# Editing a minibinder against Endonuclease VII

The surface that this minibinder covered on Endonuclease VII was mostly helical: a stretch rich in methionine and other nonpolar residues, the helix following it, and nearby loops bearing charged side chains. The starting binder, 79 residues in four helices, met it mainly with its first, second and fourth helices.

Target sequence: MGPTSRKMRNKMSHIKRTFGLEWDEYQALIKKQDNKCAICGEAETATVRGKVKELAVDHDHDTGKARGLLCSKCNVMIGMSQENPAILASAINYLDKYRVIL

Starting binder: MSELHRREIREMRESIRQMKERGYDPEDIAVAEDMLAVFEGNPPDQLAAAIEEWVKSYSESEKVIAAVVVAVAAYLASR

Predicted complex (target, then binder):
Amino acid sequence: MGPTSRKMRNKMSHIKRTFGLEWDEYQALIKKQDNKCAICGEAETATVRGKVKELAVDHDHDTGKARGLLCSKCNVMIGMSQENPAILASAINYLDKYRVIL
Amino acid sequence: MSELHRREIREMRESIRQMKERGYDPEDIAVAEDMLAVFEGNPPDQLAAAIEEWVKSYSESEKVIAAVVVAVAAYLASR
Repeated sequence: MGPTSRKMRNKMSHIKRTFGLEWDEYQALIKKQDNKCAICGEAETATVRGKVKELAVDHDHDTGKARGLLCSKCNVMIGMSQENPAILASAINYLDKYRVIL
Repeated sequence: MSELHRREIREMRESIRQMKERGYDPEDIAVAEDMLAVFEGNPPDQLAAAIEEWVKSYSESEKVIAAVVVAVAAYLASR
């Protein structure tokens, strides 16, 4: 049994259960975004057990509709800002004004 | 540990609680928890260096995203 067949079925079920998104719809988003994050435009680099994780499905929690696929870092950014654009805008202005160097 | 630093940690915990409640991907919650651990494990005067080390493998654009997340935590704690 290939690892992808069982893990693929589990992933398909998780995406459907959690996000209401059929696997074909998920794959269509992958193709539309060229397997890259909708926010930063870069491929996912985070790994789980030595394998690059798949892009996360982002949803509008009010409507339940998928907005796009995000890399782990952008998804965490959205979540840590409590999905509030005003918080994100304020953080961006802070960085721009003071030029935080990491 | 300063009160601002304690508030940053408290706000990060609340954001993570909301992420769990909203069904965020477990791997992404784990990333958020790793970021929290960096804050919890480092006093304020060492935090910038610790974050720099944590993001060392990130691309330049990913480092900018990490900086935004750090600024969000600071904003929430100070608001």

All structures and binding changes here were computed from modelled interfaces, and none was measured. Each mutant was compared with its parent, the best design up to that point. Edits are always in the binder, and the target's residues are identified as such.

## Ala32→Glu + Ser61→Ala + Ile65→Met

Ala32, in helix 2, grazed target Val76 and Met80. In helix 4, Ser61 hydrogen-bonded to target Glu42, and Ile65 packed against target Cys40, Lys73, Cys74 and Met77. When binding was examined for this mutant, the predicted result was a loss relative to the parent.

No reliable pose emerged. A charge beside nonpolar residues, a missing hydroxyl and a more flexible side chain at 65 could each have contributed.

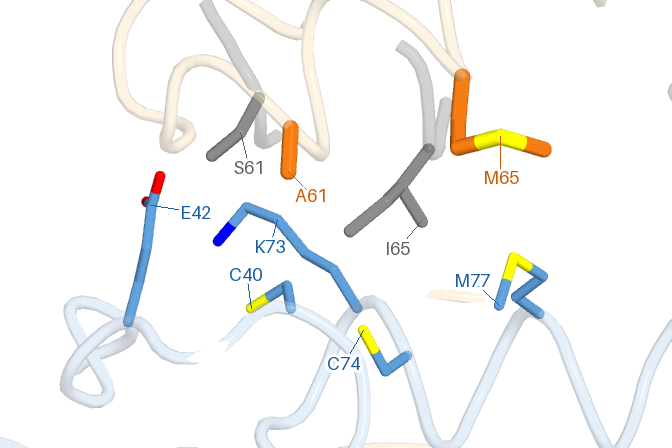
Ile65→Met and Ser61→Ala laid onto the parent's pose by target Cys40, Glu42, Lys73, Cys74 and Met77, with old side chains gray, new ones orange and target residues blue. Each close-up shows one of several predicted models, with close polar atoms joined by dashes; the text goes by what most predictions agree on, which may be fewer bonds.

## Ser61→Val + Glu62→Gln

Ser61 hydrogen-bonded to target Glu42. Its neighbour Glu62 lay close to that same acid, while hydrogen-bonding to target Thr45 and forming a salt bridge with target Lys73. Predicted affinity after these edits turned out higher.

Val61 packed against target Glu42, and Gln62 stayed against target Lys73. Relief of the repulsion between the glutamates may have outweighed the lost salt bridge, though valine could also have helped. This mutant became the parent.

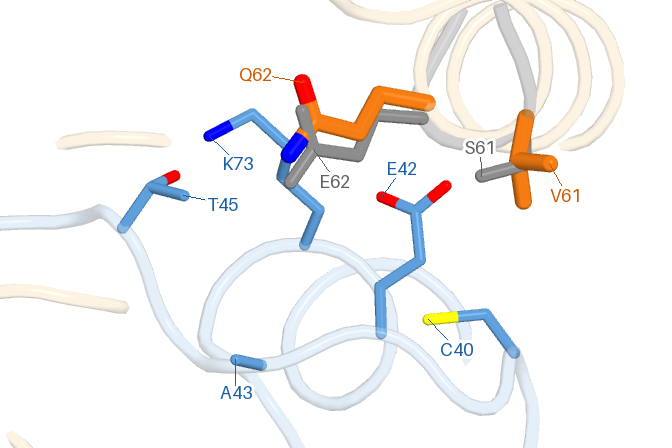
Glu62→Gln and Ser61→Val with target Cys40, Glu42, Thr45 and Lys73.

## Tyr24→Val + Tyr58→Asp

Both tyrosines sat in loops. Tyr24 lay against target Asn75, Gly79 and Glu83, hydrogen-bonding to the last, while Tyr58 rested on target Lys73. The computed change in binding was a large decrease.

Asp58 made a salt bridge with the lysine, but Val24 hardly reached target Asn75. Binder Ile16 also lost target Met80, and binder Arg22 its hydrogen bond to the target Gln82 backbone. The new ion pair apparently could not replace the rings.

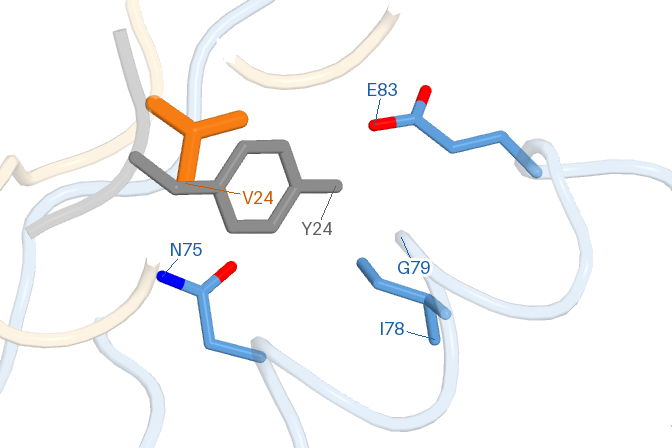
Tyr24→Val with target Asn75, Ile78, Gly79 and Glu83.

## Asp25→Leu + Val31→Ile

Asp25, in the loop before helix 2, formed a salt bridge with target Lys53, and Val31, within that helix, packed on target Val76. The mutant was expected to bind more tightly than the parent.

Leu25 reached target Phe19, Ile31 kept target Val76, and binder Ile51 picked up target Leu102. Both Asp25 and binder Asp28 gave up salt bridges to target Lys53, so added nonpolar contact seemed worth more than those probably exposed ion pairs. Both edits were carried forward.

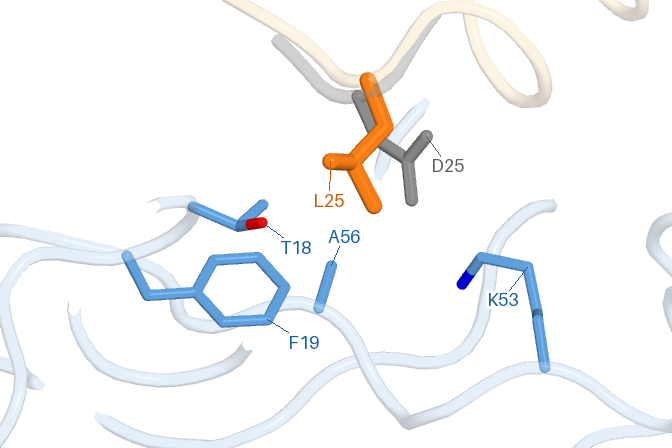
Asp25→Leu with target Thr18, Phe19, Lys53 and Ala56.

## Lys63→Leu + Ala74→Asn

In helix 4, Lys63 only brushed target Leu102, whereas Ala74 packed against target Tyr94. The prediction marked this mutant as a much worse binder.

It could not be placed with confidence. Asparagine is polar and a poorer helix former than alanine, so it may have suited that spot badly, but the leucine's part was unknown.

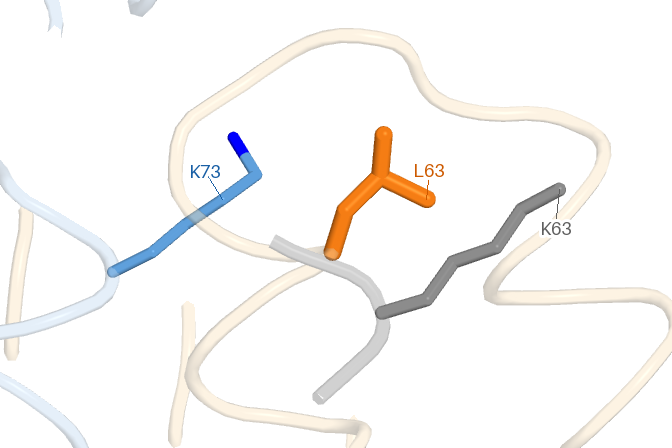
Lys63→Leu laid onto the parent's pose near target Lys73.

## Met19→Leu + Tyr24→His + Ile65→Val

Met19, in helix 1, covered target Val76, Gly79 and Met80. Tyr24 hydrogen-bonded to target Glu83 and the Gly79 backbone, and Ile65 sat against target Cys40, Lys73, Cys74 and Met77. After these edits, the modelled binder held on far more loosely than the parent.

Its pose was uncertain. Each substitution looked conservative, but each shortened or trimmed a well-engaged side chain, and the costs may have accumulated.

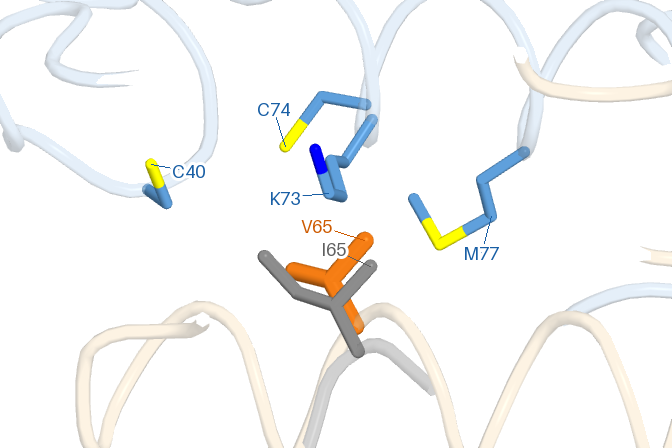
Ile65→Val with target Cys40, Lys73, Cys74 and Met77.

## Tyr24→Gln + Ala74→Val

Tyr24 lay across target Asn75 and Gly79 with a hydrogen bond to target Glu83, and Ala74 met target Tyr94. Here the calculation showed a loss of binding against the parent.

Gln24 hydrogen-bonded to target Asn75 but kept none of the ring's packing, and binder Arg22 lost its bond to the target Gln82 backbone. Val74, although larger, scarcely touched target Tyr94. One polar contact was probably a poor substitute for a broad aromatic face.

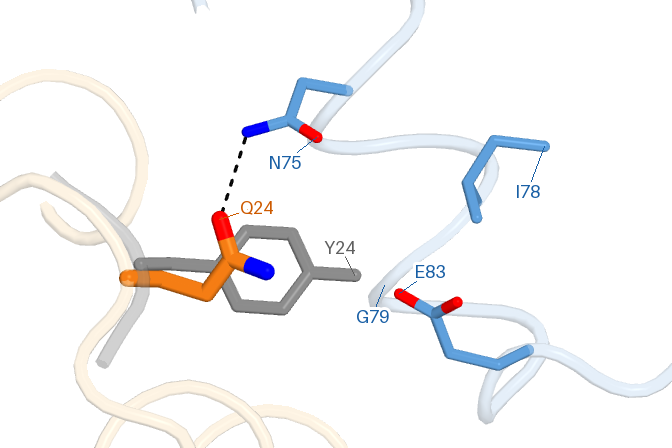
Tyr24→Gln with target Asn75, Ile78, Gly79 and Glu83.

## Glu27→Met + Ile31→Leu + Val70→Phe

In helix 2, Glu27 packed against target Val48 and Lys53, and Ile31 against target Val76. Val70, in helix 4, had no consistent target contact. Computed affinity came out far lower.

No convincing complex was found. A bulky phenylalanine might have disturbed the binder's own packing, though the helix 2 edits could equally have been responsible.

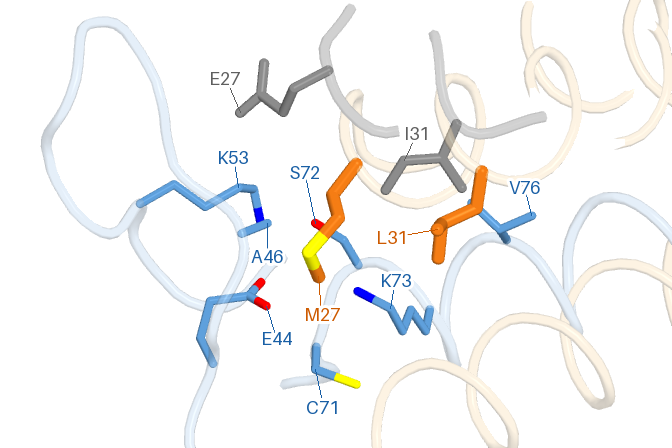
Glu27→Met and Ile31→Leu laid onto the parent's pose near target Lys53, Ser72, Lys73 and Val76.

## Met12→Glu + Glu52→Asp

Met12, in helix 1, packed against target Met80, while Glu52, in helix 3, made no lasting contact. The predicted effect was a steep decrease in binding.

The mutant had no dependable pose. I suspected position 12, since a carboxylate pressed against methionine would shed water without gaining a polar partner.

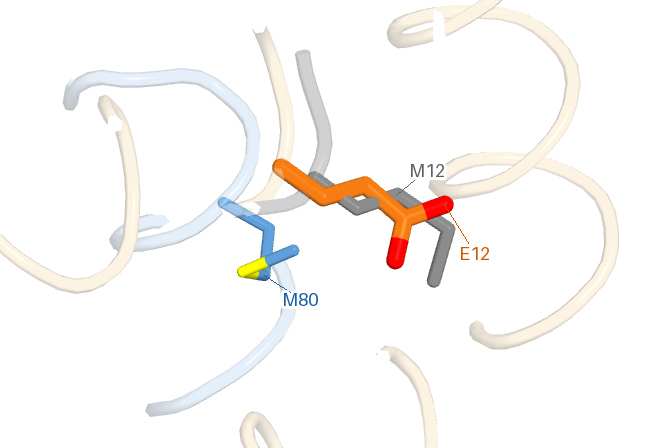
Met12→Glu with target Met80.

## Met12→Ala + Val72→Ala

Met12 rested on target Met80, and Val72, in helix 4, on target Ser81, Ile87 and Ala91. This mutant was expected to bind much less tightly than the parent.

The alanines only skimmed those partners. Binder Ala67 and Val68 gained target Leu95 and binder Ala71 gained target Tyr94, while contacts with target Leu102 were lost. That rearrangement apparently failed to compensate for the hollowed-out packing.

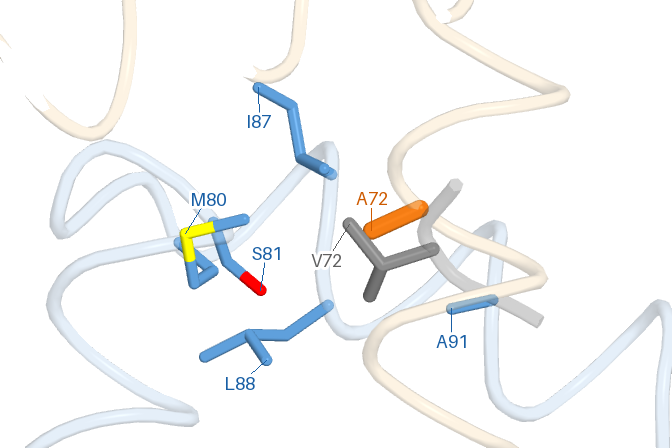
Val72→Ala with target Met80, Ser81, Ile87, Leu88 and Ala91.

## Trp54→Arg + Val55→Thr + Tyr75→Val

Trp54 and Val55, in helix 3, had no steady partner on the target. Tyr75, late in helix 4, packed against target Ile87 and Ser90. The model rated this mutant a better binder.

Val75 kept both partners and added target Ala91 and Tyr94. Binder Leu76 gained target Gln82, although binder Ile51 lost target Leu102 and binder Val72 lost target Ala91. The compact valine perhaps let the helices nest more closely. Arg54 and Thr55 stayed off the interface but could have acted indirectly. All three edits entered the parent.

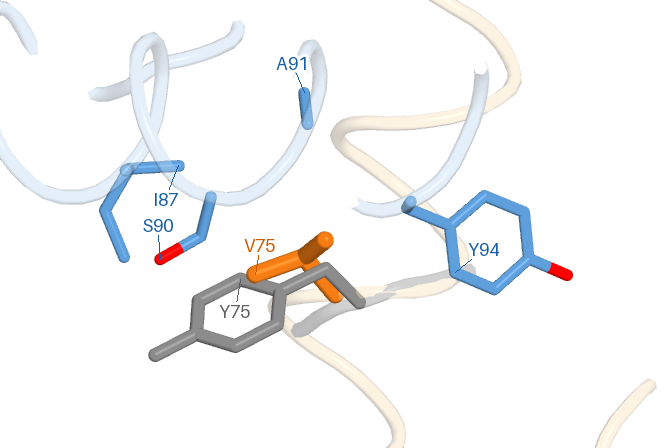
Tyr75→Val with target Ile87, Ser90, Ala91 and Tyr94.

## Pro43→Gly + Ala67→Gly

Pro43 sat in a loop without steady target contact, and Ala67, in helix 4, just touched target Leu95. With these edits, the binder's predicted hold was far looser than the parent's.

Neither glycine engaged the target, and so small a change in contacts did not explain the drop. Added backbone flexibility may have destabilized the fold.

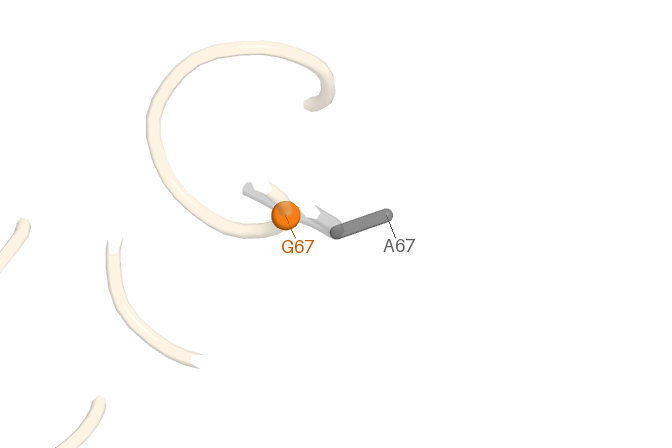
Ala67→Gly, with the old binder laid onto the new pose and no target residue close enough to draw.

## Leu25→Gln + Val75→Ser

Leu25 by now only grazed target Thr18, Phe19 and Ala56, whereas Val75 packed against target Ile87, Ser90, Ala91 and Tyr94. Examining binding for this mutant gave a heavy predicted loss.

Its placement was unreliable. Both edits exchanged a nonpolar side chain for a polar one, and serine, at the more engaged position, seemed likelier to be costly.

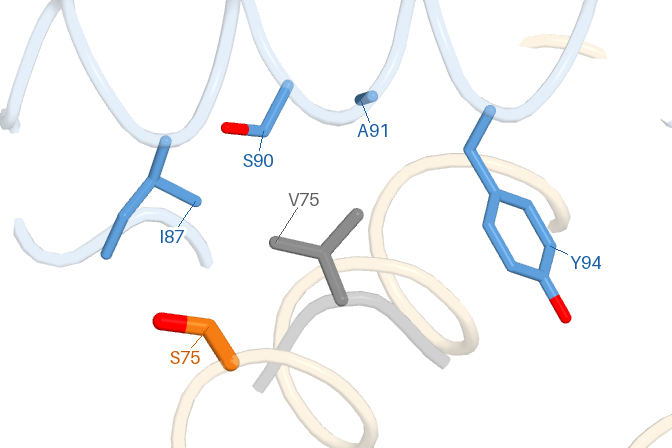
Val75→Ser with target Ile87, Ser90, Ala91 and Tyr94.

## Tyr24→Glu + Asp28→Thr

Tyr24 packed on target Asn75 and Gly79 and hydrogen-bonded to target Glu83. Asp28, in helix 2, hydrogen-bonded to target Ser72 and Asn75. Modelled affinity turned out much lower.

No trustworthy pose resulted. Glu24 would presumably have faced a like charge in target Glu83, and threonine may have been unable to reproduce the aspartate's hydrogen bonds.

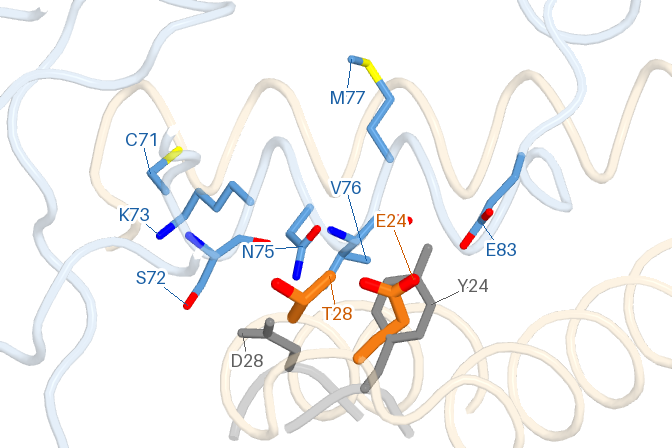
Asp28→Thr and Tyr24→Glu laid onto the parent's pose near target Ser72, Asn75, Val76 and Glu83.

## Ser59→Asp + Val72→Ile

Ser59, in the loop before helix 4, hydrogen-bonded to target Glu42, and Val72 packed against target Ser81 and Ile87. The calculated change was a sharp decrease in binding.

The binder shifted. Asp59 left target Glu42 and barely reached target Thr47, while Ile72 met target Met80 and Ser81. New contacts appeared, including a hydrogen bond from binder Glu11 to target Gln82, but binder Met12 and Ile16 came off target Met80 and binder Met19 off target Val76. Repulsion at 59 or crowding at 72 could have displaced it.

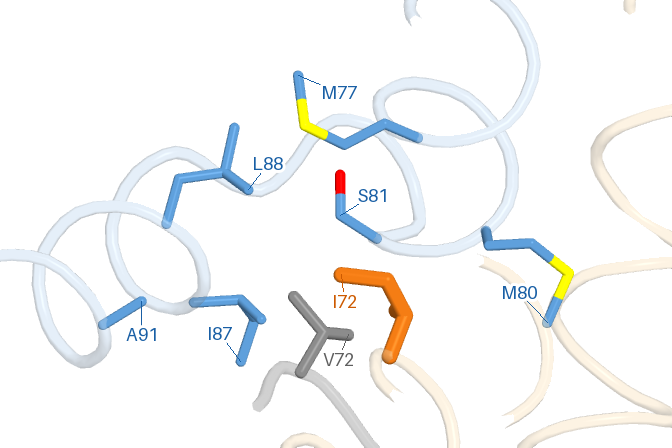
Val72→Ile with target Met77, Met80, Ser81, Ile87 and Ala91.

## Met12→Gln + Ser15→Ala + Gln62→Leu

Met12 and Ser15 both packed on target Met80, with the serine hydrogen-bonding to its backbone and to target Gln82. Gln62 hydrogen-bonded to target Thr45 and touched target Lys73. The mutant was predicted to bind far less tightly than the parent.

The complex was poorly defined. The edits removed hydrogen-bonding groups at 15 and 62 and made 12 polar, any of which might have hurt.

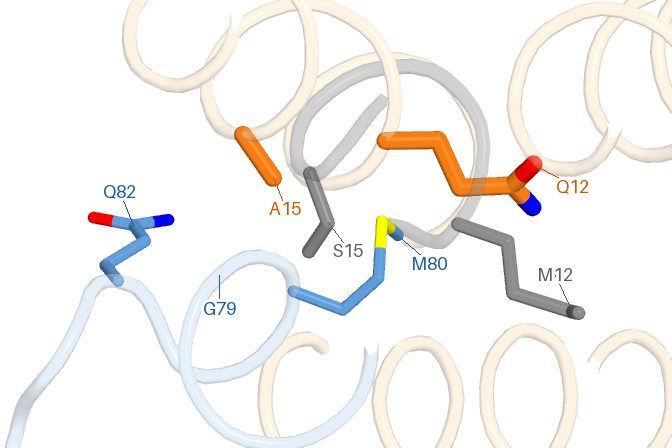
Ser15→Ala and Met12→Gln with target Gly79, Met80 and Gln82.

## Leu25→Pro + Ile31→Val

Leu25 lay lightly against target Thr18, Phe19 and Ala56, and Ile31 packed on target Val76. In the model, this was probably a neutral change.

Pro25 brushed target Phe19, Ala56 and Asn75, and Val31 kept target Val76. Binder Tyr24 lost its bond to the target Gly79 backbone, and binder Ala32 its contact with target Met80. The tolerance suggested that the earlier gain owed more to removing Asp25 than to leucine or isoleucine specifically. The parent was retained.

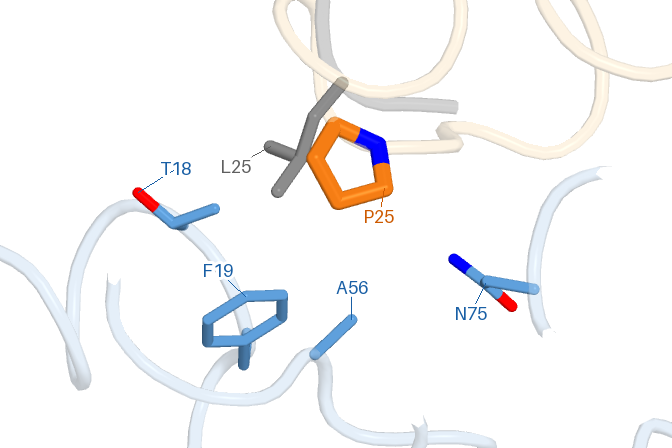
Leu25→Pro with target Thr18, Phe19, Ala56 and Asn75.

## Ser15→Tyr + Gln18→Asn + Ile65→Leu

In helix 1, Ser15 hydrogen-bonded to the target Met80 backbone and, like Gln18, to target Gln82. Ile65 packed against target Lys73, Cys74 and Met77. After these edits, the computed hold on the target was much looser than the parent's.

No pose could be assigned confidently. Tyrosine may have been too large for the serine's place, asparagine too short, or leucine differently branched from what the site needed.

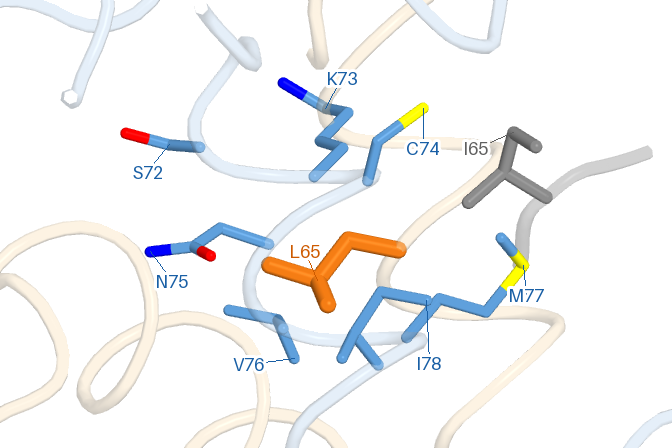
Ile65→Leu laid onto the parent's pose near target Lys73, Cys74 and Met77.

## Met12→Phe + Arg22→Glu + Asp28→Tyr

Met12 touched target Met80. Arg22, in helix 1, formed a salt bridge with target Glu83 and hydrogen-bonded to the target Gln82 backbone, while Asp28 bonded to target Ser72 and Asn75. The predicted result was a large loss relative to the parent.

The binding mode was unresolved. Reversing the charge at 22 probably turned attraction into repulsion, and either new ring could have crowded the interface.

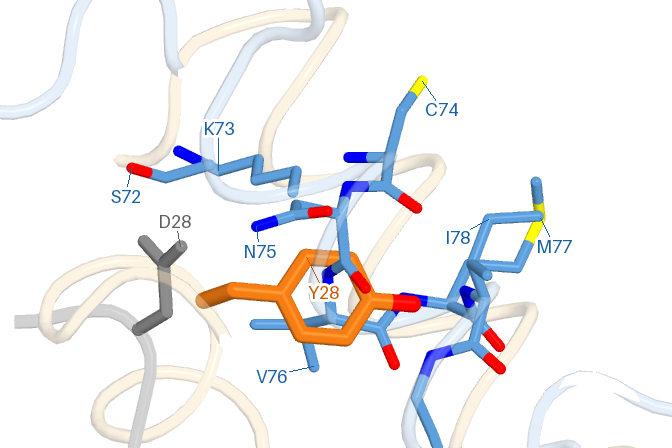
Asp28→Tyr laid onto the parent's pose near target Ser72, Asn75 and Val76.

## The best design and what the target wanted

The best design carried Asp25→Leu + Val31→Ile + Trp54→Arg + Val55→Thr + Ser61→Val + Glu62→Gln + Tyr75→Val. It had a confidently modelled interface and was predicted to bind far better than the starting binder.

Final binder: MSELHRREIREMRESIRQMKERGYLPEDIAIAEDMLAVFEGNPPDQLAAAIEERTKSYSEVQKVIAAVVVAVAAVLASR

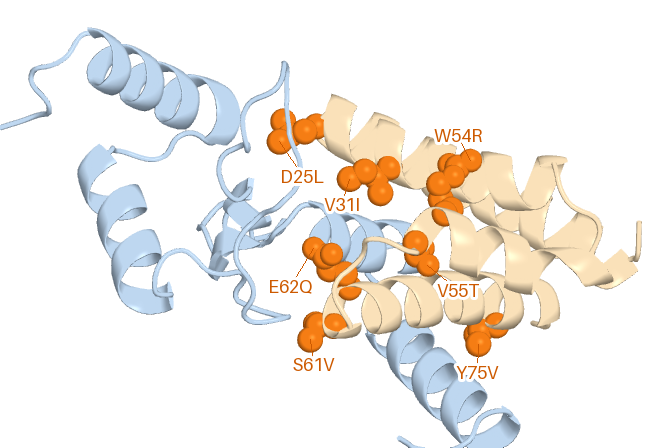
The whole final complex, with the target pale blue, the binder pale orange and side chains that differ from the start as orange spheres.

Since every mutant combined edits, the preferences at single positions remained inferences. The predictions favored closely fitted nonpolar side chains over target Val76, Met77 and Met80, supplied by binder Met12, Ile16, Met19, Ile65, Val68 and Val69, with isoleucine or valine at 31. Binder Val72 and Val75 continued that packing over target Ile87 and its neighbours. Every mutant that replaced Met12, Ile65 or Val72 fared worse, even with similar side chains.

Around this core, the predictions favored keeping the binder's polar anchors: Ser15 and Gln18 at target Gln82, Arg22 and the aromatic Tyr24 at target Glu83, and Asp28 at target Ser72 and Asn75. Near target Glu42 they favored neutral residues, namely binder Ser59, Val61 and Gln62, and at binder position 25 they accepted leucine or proline.

They disfavored acids facing target Glu42 or Glu83, polar or undersized residues in the nonpolar patches, bulky rings in place of small hydrogen-bonding side chains, and added glycines. Salt bridges to target Lys53 and Lys73 appeared expendable, with well-fitted packing counting for more in the predicted binding.